The target was the bacterial S23 ribosomal protein.

Target sequence: MSQSSYKDLIAWQKGMGLVAAIYDATEGFPPHEQFGLVSQMRRAAVSVPSNIAEGKAHYSNRDFVRFLRHARGSLAEIETQVLIAQQRQYLPATTTTKLTQQLDELGRILSGLINSLKERERAQDPELGTQD

Its site was a mostly helical surface, running from a basic patch (Arg62, Arg66, Arg69, His70, Arg72 and Lys118) past Ala76 and Thr80 to the hydrophobic Leu83 and Ile84. The binder was a 70-residue minibinder that laid two helices against it.

Starting binder sequence: QSLKDRKFEALQEIYNELFDEYISLVDKLHALEADPDASEEDGEATEAKIEEVQEKMSEVNKAAQAVLAQ

Backbone model:
Amino acid sequence: MSQSSYKDLIAWQKGMGLVAAIYDATEGFPPHEQFGLVSQMRRAAVSVPSNIAEGKAHYSNRDFVRFLRHARGSLAEIETQVLIAQQRQYLPATTTTKLTQQLDELGRILSGLINSLKERERAQDPELGTQD
Amino acid sequence: QSLKDRKFEALQEIYNELFDEYISLVDKLHALEADPDASEEDGEATEAKIEEVQEKMSEVNKAAQAVLAQ
Repeated sequence: MSQSSYKDLIAWQKGMGLVAAIYDATEGFPPHEQFGLVSQMRRAAVSVPSNIAEGKAHYSNRDFVRFLRHARGSLAEIETQVLIAQQRQYLPATTTTKLTQQLDELGRILSGLINSLKERERAQDPELGTQD
Repeated sequence: QSLKDRKFEALQEIYNELFDEYISLVDKLHALEADPDASEEDGEATEAKIEEVQEKMSEVNKAAQAVLAQ
């Protein structure tokens, strides 16, 4: 039996979808933003599935949770960048709404995964198996 | 500059401070988890603070969205 791959994680799959959505959304940004907001948004988007994949490759739940927290931080960064883009009128409100919904969903998935991993770590605590 | 723009800019300033704090706390937690001398209590306190700051960032972003919808 092969080990679970990060590609089987819903969080990773949604993260890859977010990357595609951010690349599509930034296509029409003005040229002066190519090394500014476009570059920053695309970098932040790519870091989401990258951190999920790297965290999954580690052997401890504590390490995985650390990388998932980094991914969650990148979601917050992207969310603010999307709102800035809307305020600058680079994005229509309909696109902003869709991206925000996608970010919110992924944020809930990451928080749930973090909580699940923390619960499994507590269940493996030797003191929980101590008999008296 | 419109009232809407001023409100959004004020919320962005608050968000930036919270985001800086969030990143600092995540970096601090990373360092604590790598430090064999760090107490588990310090890690737990830092984790709790991360969650608190994240909630505040979410509230600010919701307010910013509401401003843009006006």

All structures and changes in binding described here were computed, and none was measured. Each variant was made from, and compared with, the best design so far, called the parent.

## Variant 1: A64Q

Relative to the parent, A64Q gave a far poorer predicted binder. Ala64, on binder helix 2, had only grazed target Leu83, and with glutamine the complex could not be placed reliably. There may have been too little room for a longer, polar side chain.

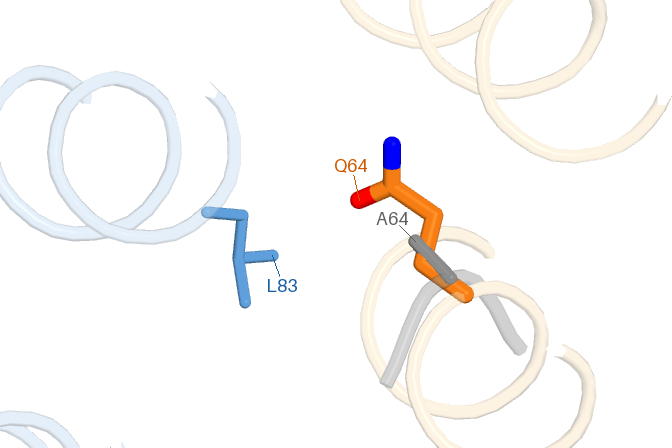
A64Q laid onto the parent's pose beside target Leu83, with the old side chain gray, the new one orange and the target residue blue. In every panel, a dashed line is a polar contact in that particular model; some don't hold up in repeat predictions, and the text doesn't count them.

## Variant 2: E51R

Predicted binding after E51R was greatly reduced. Glu51, on binder helix 2, had formed a salt bridge with target Arg72. No dependable pose emerged for the variant, plausibly because an attractive pair had become two repelling positive charges.

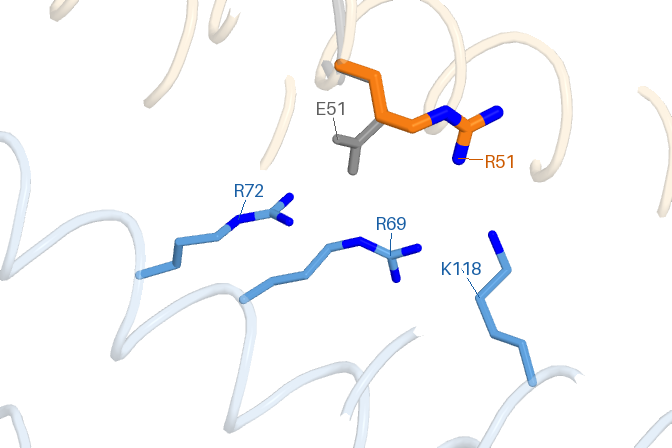
E51R laid onto the parent's pose, with target Arg69, Arg72 and Lys118.

## Variant 3: V26E and Q54E

Together, V26E and Q54E made modelled binding weaker. Val26, on binder helix 1, had rested against target His70, while Gln54, on helix 2, had hydrogen-bonded to target Arg72. The variant's placement was uncertain, and neither swap could be singled out. Simply adding acids near the basic patch was not enough.

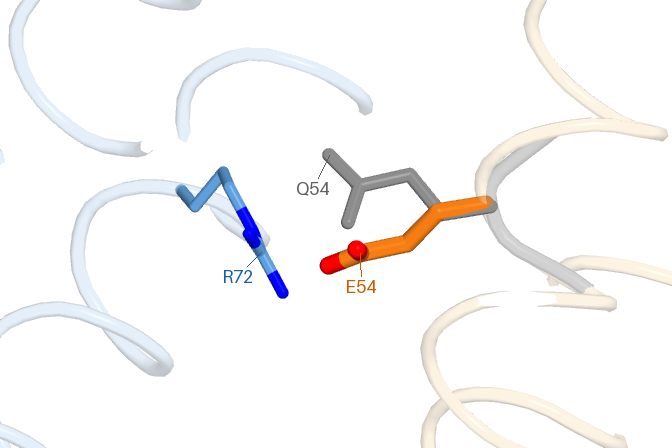
Q54E laid onto the parent's pose, with target Arg72.

## Variant 4: H30D

Compared with the parent, H30D gave a far better predicted binder. His30, on binder helix 1, had hydrogen-bonded to target Arg66. Aspartate stayed against Arg66 but bonded to target His70 instead, and its negative charge probably suited these basic surroundings. Elsewhere the binder gained contacts with target Gly73, Ile84 and Gln87 and lost a hydrogen bond to Thr80. H30D was carried forward.

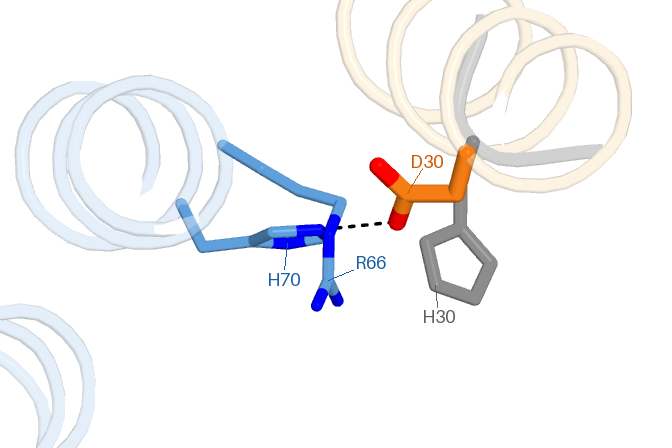
H30D with target Arg66 and His70.

## Variant 5: E47Y and E51D

Computed binding after E47Y and E51D fell sharply. On binder helix 2, Glu47 and Glu51 had formed salt bridges with target Arg69 and Arg72, respectively. No trustworthy pose was found for the variant. One swap removed a charge and the other shortened a charged side chain, so either could have contributed.

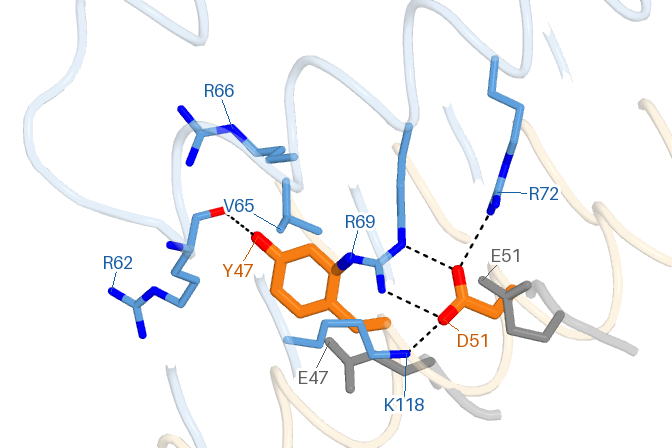
E47Y and E51D with target Arg62, Val65, Arg66, Arg69, Arg72 and Lys118.

## Variant 6: V26D

V26D made predicted binding weaker. Binder Val26 had lain against target Arg69 and His70. Aspartate hydrogen-bonded to His70 but formed no salt bridge, and binder Phe19 lost its contacts with target Gly73, Ala76 and Glu77. The new hydrogen bonds, including one from binder Asn61 to target Thr80, apparently did not repay the lost packing.

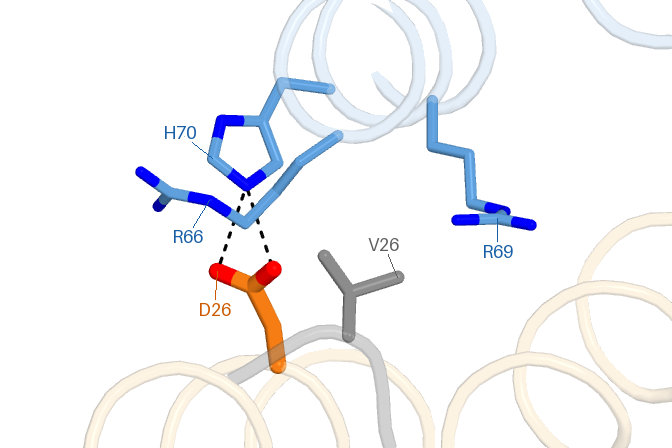
V26D with target Arg66, Arg69 and His70.

## Variant 7: E51D

Relative to the parent, E51D gave a roughly equivalent predicted binder. The shorter acid lost the salt bridge to target Arg72 and only brushed Arg69 and Lys118. A new hydrogen bond from binder Tyr15 to target Glu79 may have compensated. The swap was not kept, but it pointed to E47Y as the likelier cause of the drop in variant 5.

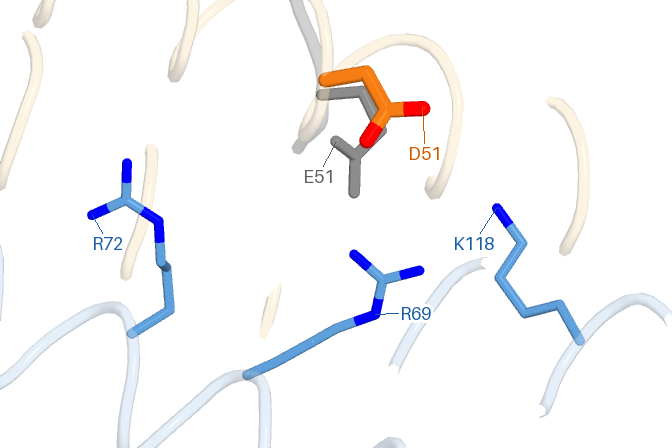
E51D with target Arg69, Arg72 and Lys118.

## Variant 8: G43I and E51D

Modelled binding after G43I and E51D was essentially unchanged. Position 43, on binder helix 2, had no lasting target contact as glycine or isoleucine, and binder Asp51 again only skimmed target Arg69 and Lys118. The added hydrophobic bulk seemed to find no partner, and the parent stood.

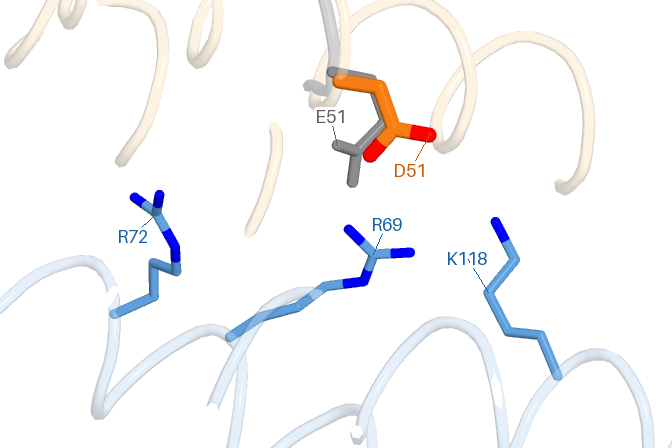
The E51D swap of this pair, with target Arg69, Arg72 and Lys118.

## Variant 9: V26D and E51D

Together, V26D and E51D made predicted binding stronger. Where valine had offered only packing, binder Asp26 formed a salt bridge and a backbone hydrogen bond with target Arg66, plus a hydrogen bond to His70. Binder Asp51 paired with target Arg69, Arg72 and Lys118, whereas glutamate had bridged only to Arg72. Binder Leu29 and Glu33 also engaged target Arg66, while binder Phe19 lost packing.

Neither swap had helped alone, so the gain belonged to the pair. Perhaps the two short acids let both helices settle differently against the basic patch. Both were carried forward.

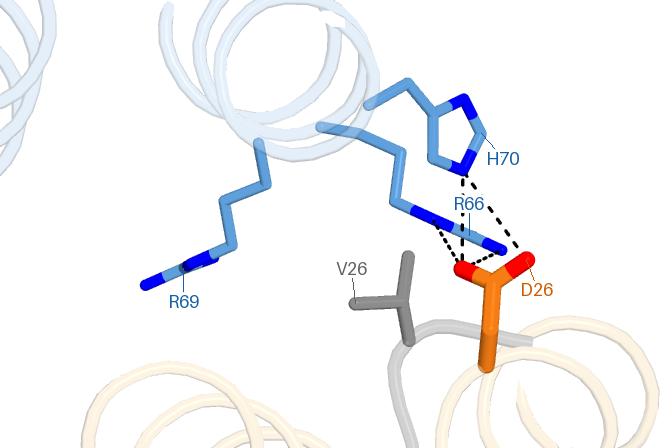
V26D with target Arg66, Arg69 and His70.

## Variant 10: E47Q and Q65S

Against the new parent, E47Q with Q65S gave a much poorer predicted binder. Binder Gln47 still touched target Arg69 but lacked glutamate's salt bridges to Arg62 and Arg69. Further along binder helix 2, Gln65 had leaned on target Leu83 and Thr100, whereas serine scarcely reached Leu83. Both the lost charge and the lost packing may have mattered.

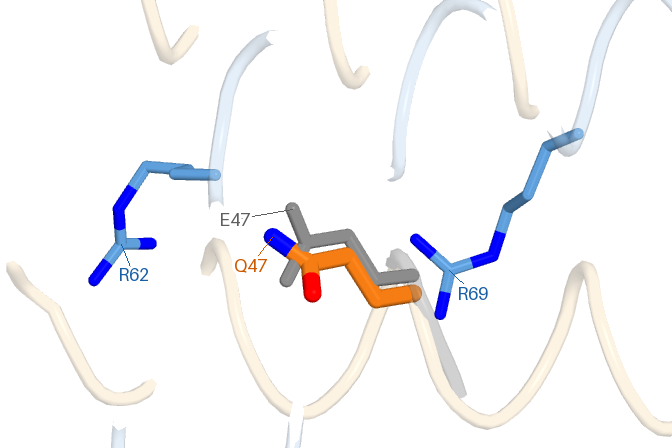
E47Q with target Arg62 and Arg69.

## Variant 11: Y15L and L68F

Computed binding after Y15L and L68F was reduced. Tyr15, on binder helix 1, had hydrogen-bonded to the backbone of target Ala76 and Glu77. Leucine, lacking a hydroxyl, kept only the contact with target Thr80. On binder helix 2, Phe68 met target Leu83, Gln86 and Gln87, as leucine had. Binder Glu47 also lost its bridge to target Arg69. The contacts made Y15L the likelier cause, but no variant isolated it.

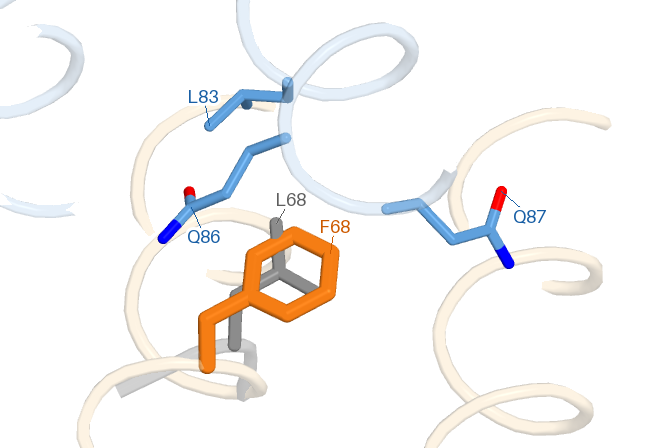
L68F with target Leu83, Gln86 and Gln87.

## Variant 12: E47F

E47F made modelled binding far weaker. The ring still lay against target Arg69, but the salt bridges to Arg62 and Arg69 were gone. This single swap suggested that binder position 47 needed its charge, consistent with the variants carrying tyrosine or glutamine there.

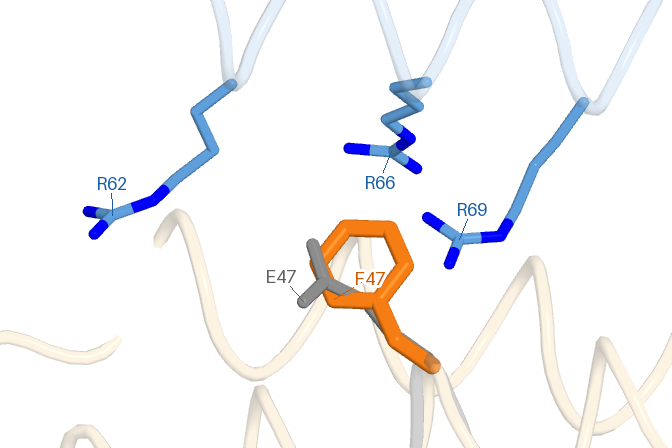
E47F with target Arg62, Arg66 and Arg69.

## Variant 13: Q65R

Relative to the parent, Q65R gave a comparable predicted binder. Arginine kept the contacts with target Leu83 and Thr100 and added salt bridges to target Glu79 and Asp104. The cost of desolvating and ordering a flexible side chain may have cancelled their benefit. The swap was not kept.

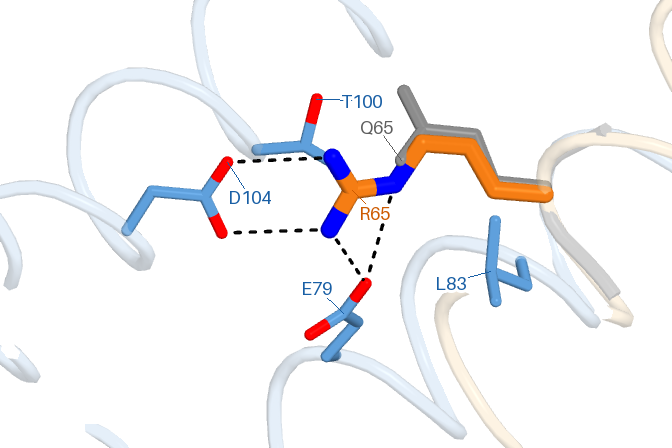
Q65R with target Glu79, Leu83, Thr100 and Asp104.

## Variant 14: F8M

Predicted binding after F8M dropped steeply. Phe8, on binder helix 1, had nestled against target Leu83, Ile84 and Gln87, and with methionine no reliable complex was obtained. A flexible chain, though hydrophobic, probably could not replace the broad, rigid ring.

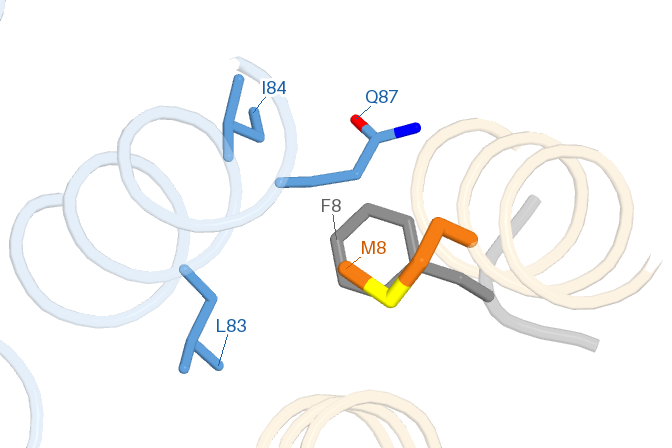
F8M with target Leu83, Ile84 and Gln87.

## Variant 15: F19Q

F19Q made computed binding stronger. In this parent Phe19, on binder helix 1, no longer touched the target consistently, and glutamine did not either. The contacts therefore did not explain the gain. F19Q was carried forward.

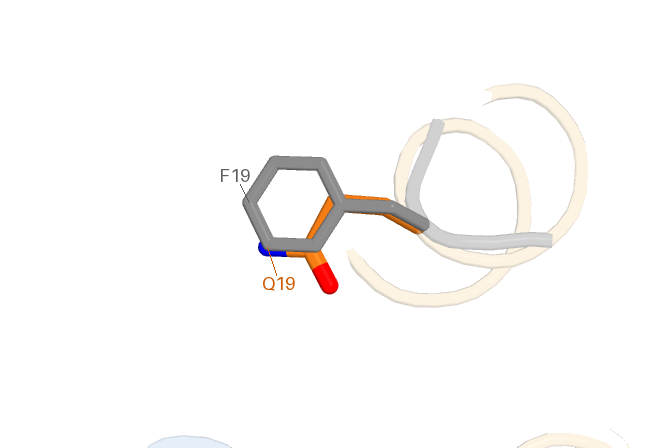
F19Q, with no target residue close enough to be drawn.

## Variant 16: D51V

Compared with the parent, D51V gave a far poorer predicted binder. Binder Asp51 had bridged to target Arg69, Arg72 and Lys118, and the variant could not be positioned with confidence. Uncharged valine presumably left that cluster short of an acidic partner.

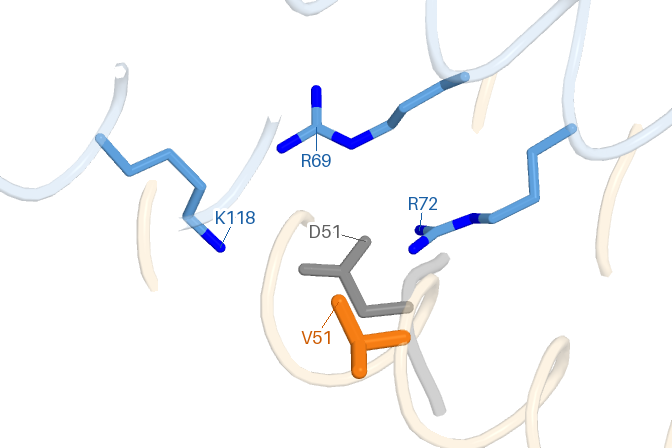
D51V with target Arg69, Arg72 and Lys118.

## The best design and what the target favored

The best design was variant 15, carrying F19Q, V26D, H30D and E51D. Its predicted binding was far better than that of the start, and its interface was modelled with confidence.

Final binder sequence: QSLKDRKFEALQEIYNELQDEYISLDDKLDALEADPDASEEDGEATEAKIDEVQEKMSEVNKAAQAVLAQ

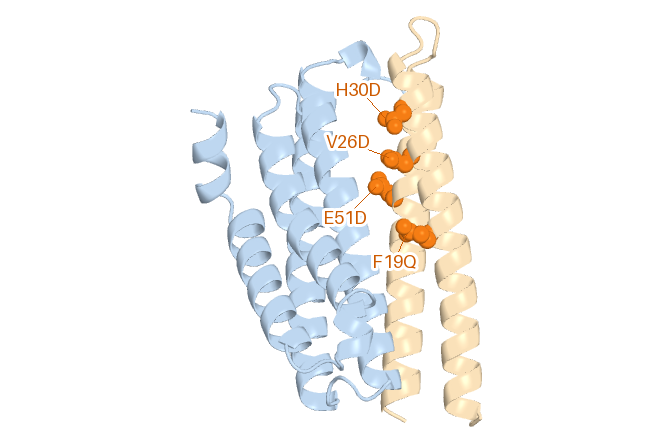
The whole final complex, with the target pale blue, the binder pale orange and the side chains that differ from the start as orange spheres.

The predictions favored well-placed acids facing the basic patch. On binder helix 1, Asp26, Asp30 and Glu33 converged on target Arg66. On helix 2, Glu47 paired with target Arg62 and Arg69, and binder Asp51 with target Arg69, Arg72 and Lys118. The aspartates at 26 and 51 helped only together.

Mid-site, binder Tyr15, Gln54 and Asn61 supplied hydrogen bonds, including to the target backbone, although none was tested alone. Around target Leu83, the models favored an aromatic ring at binder position 8 and a small residue at 64, with binder Leu68 packing alongside. Binder position 65 accepted glutamine or arginine, and glutamine was preferred to phenylalanine at 19.

The predictions argued against removing the negative charge at binder position 47 or 51, reversing it at 51, putting a longer polar residue at 64, or trading the ring at 8 for a flexible chain.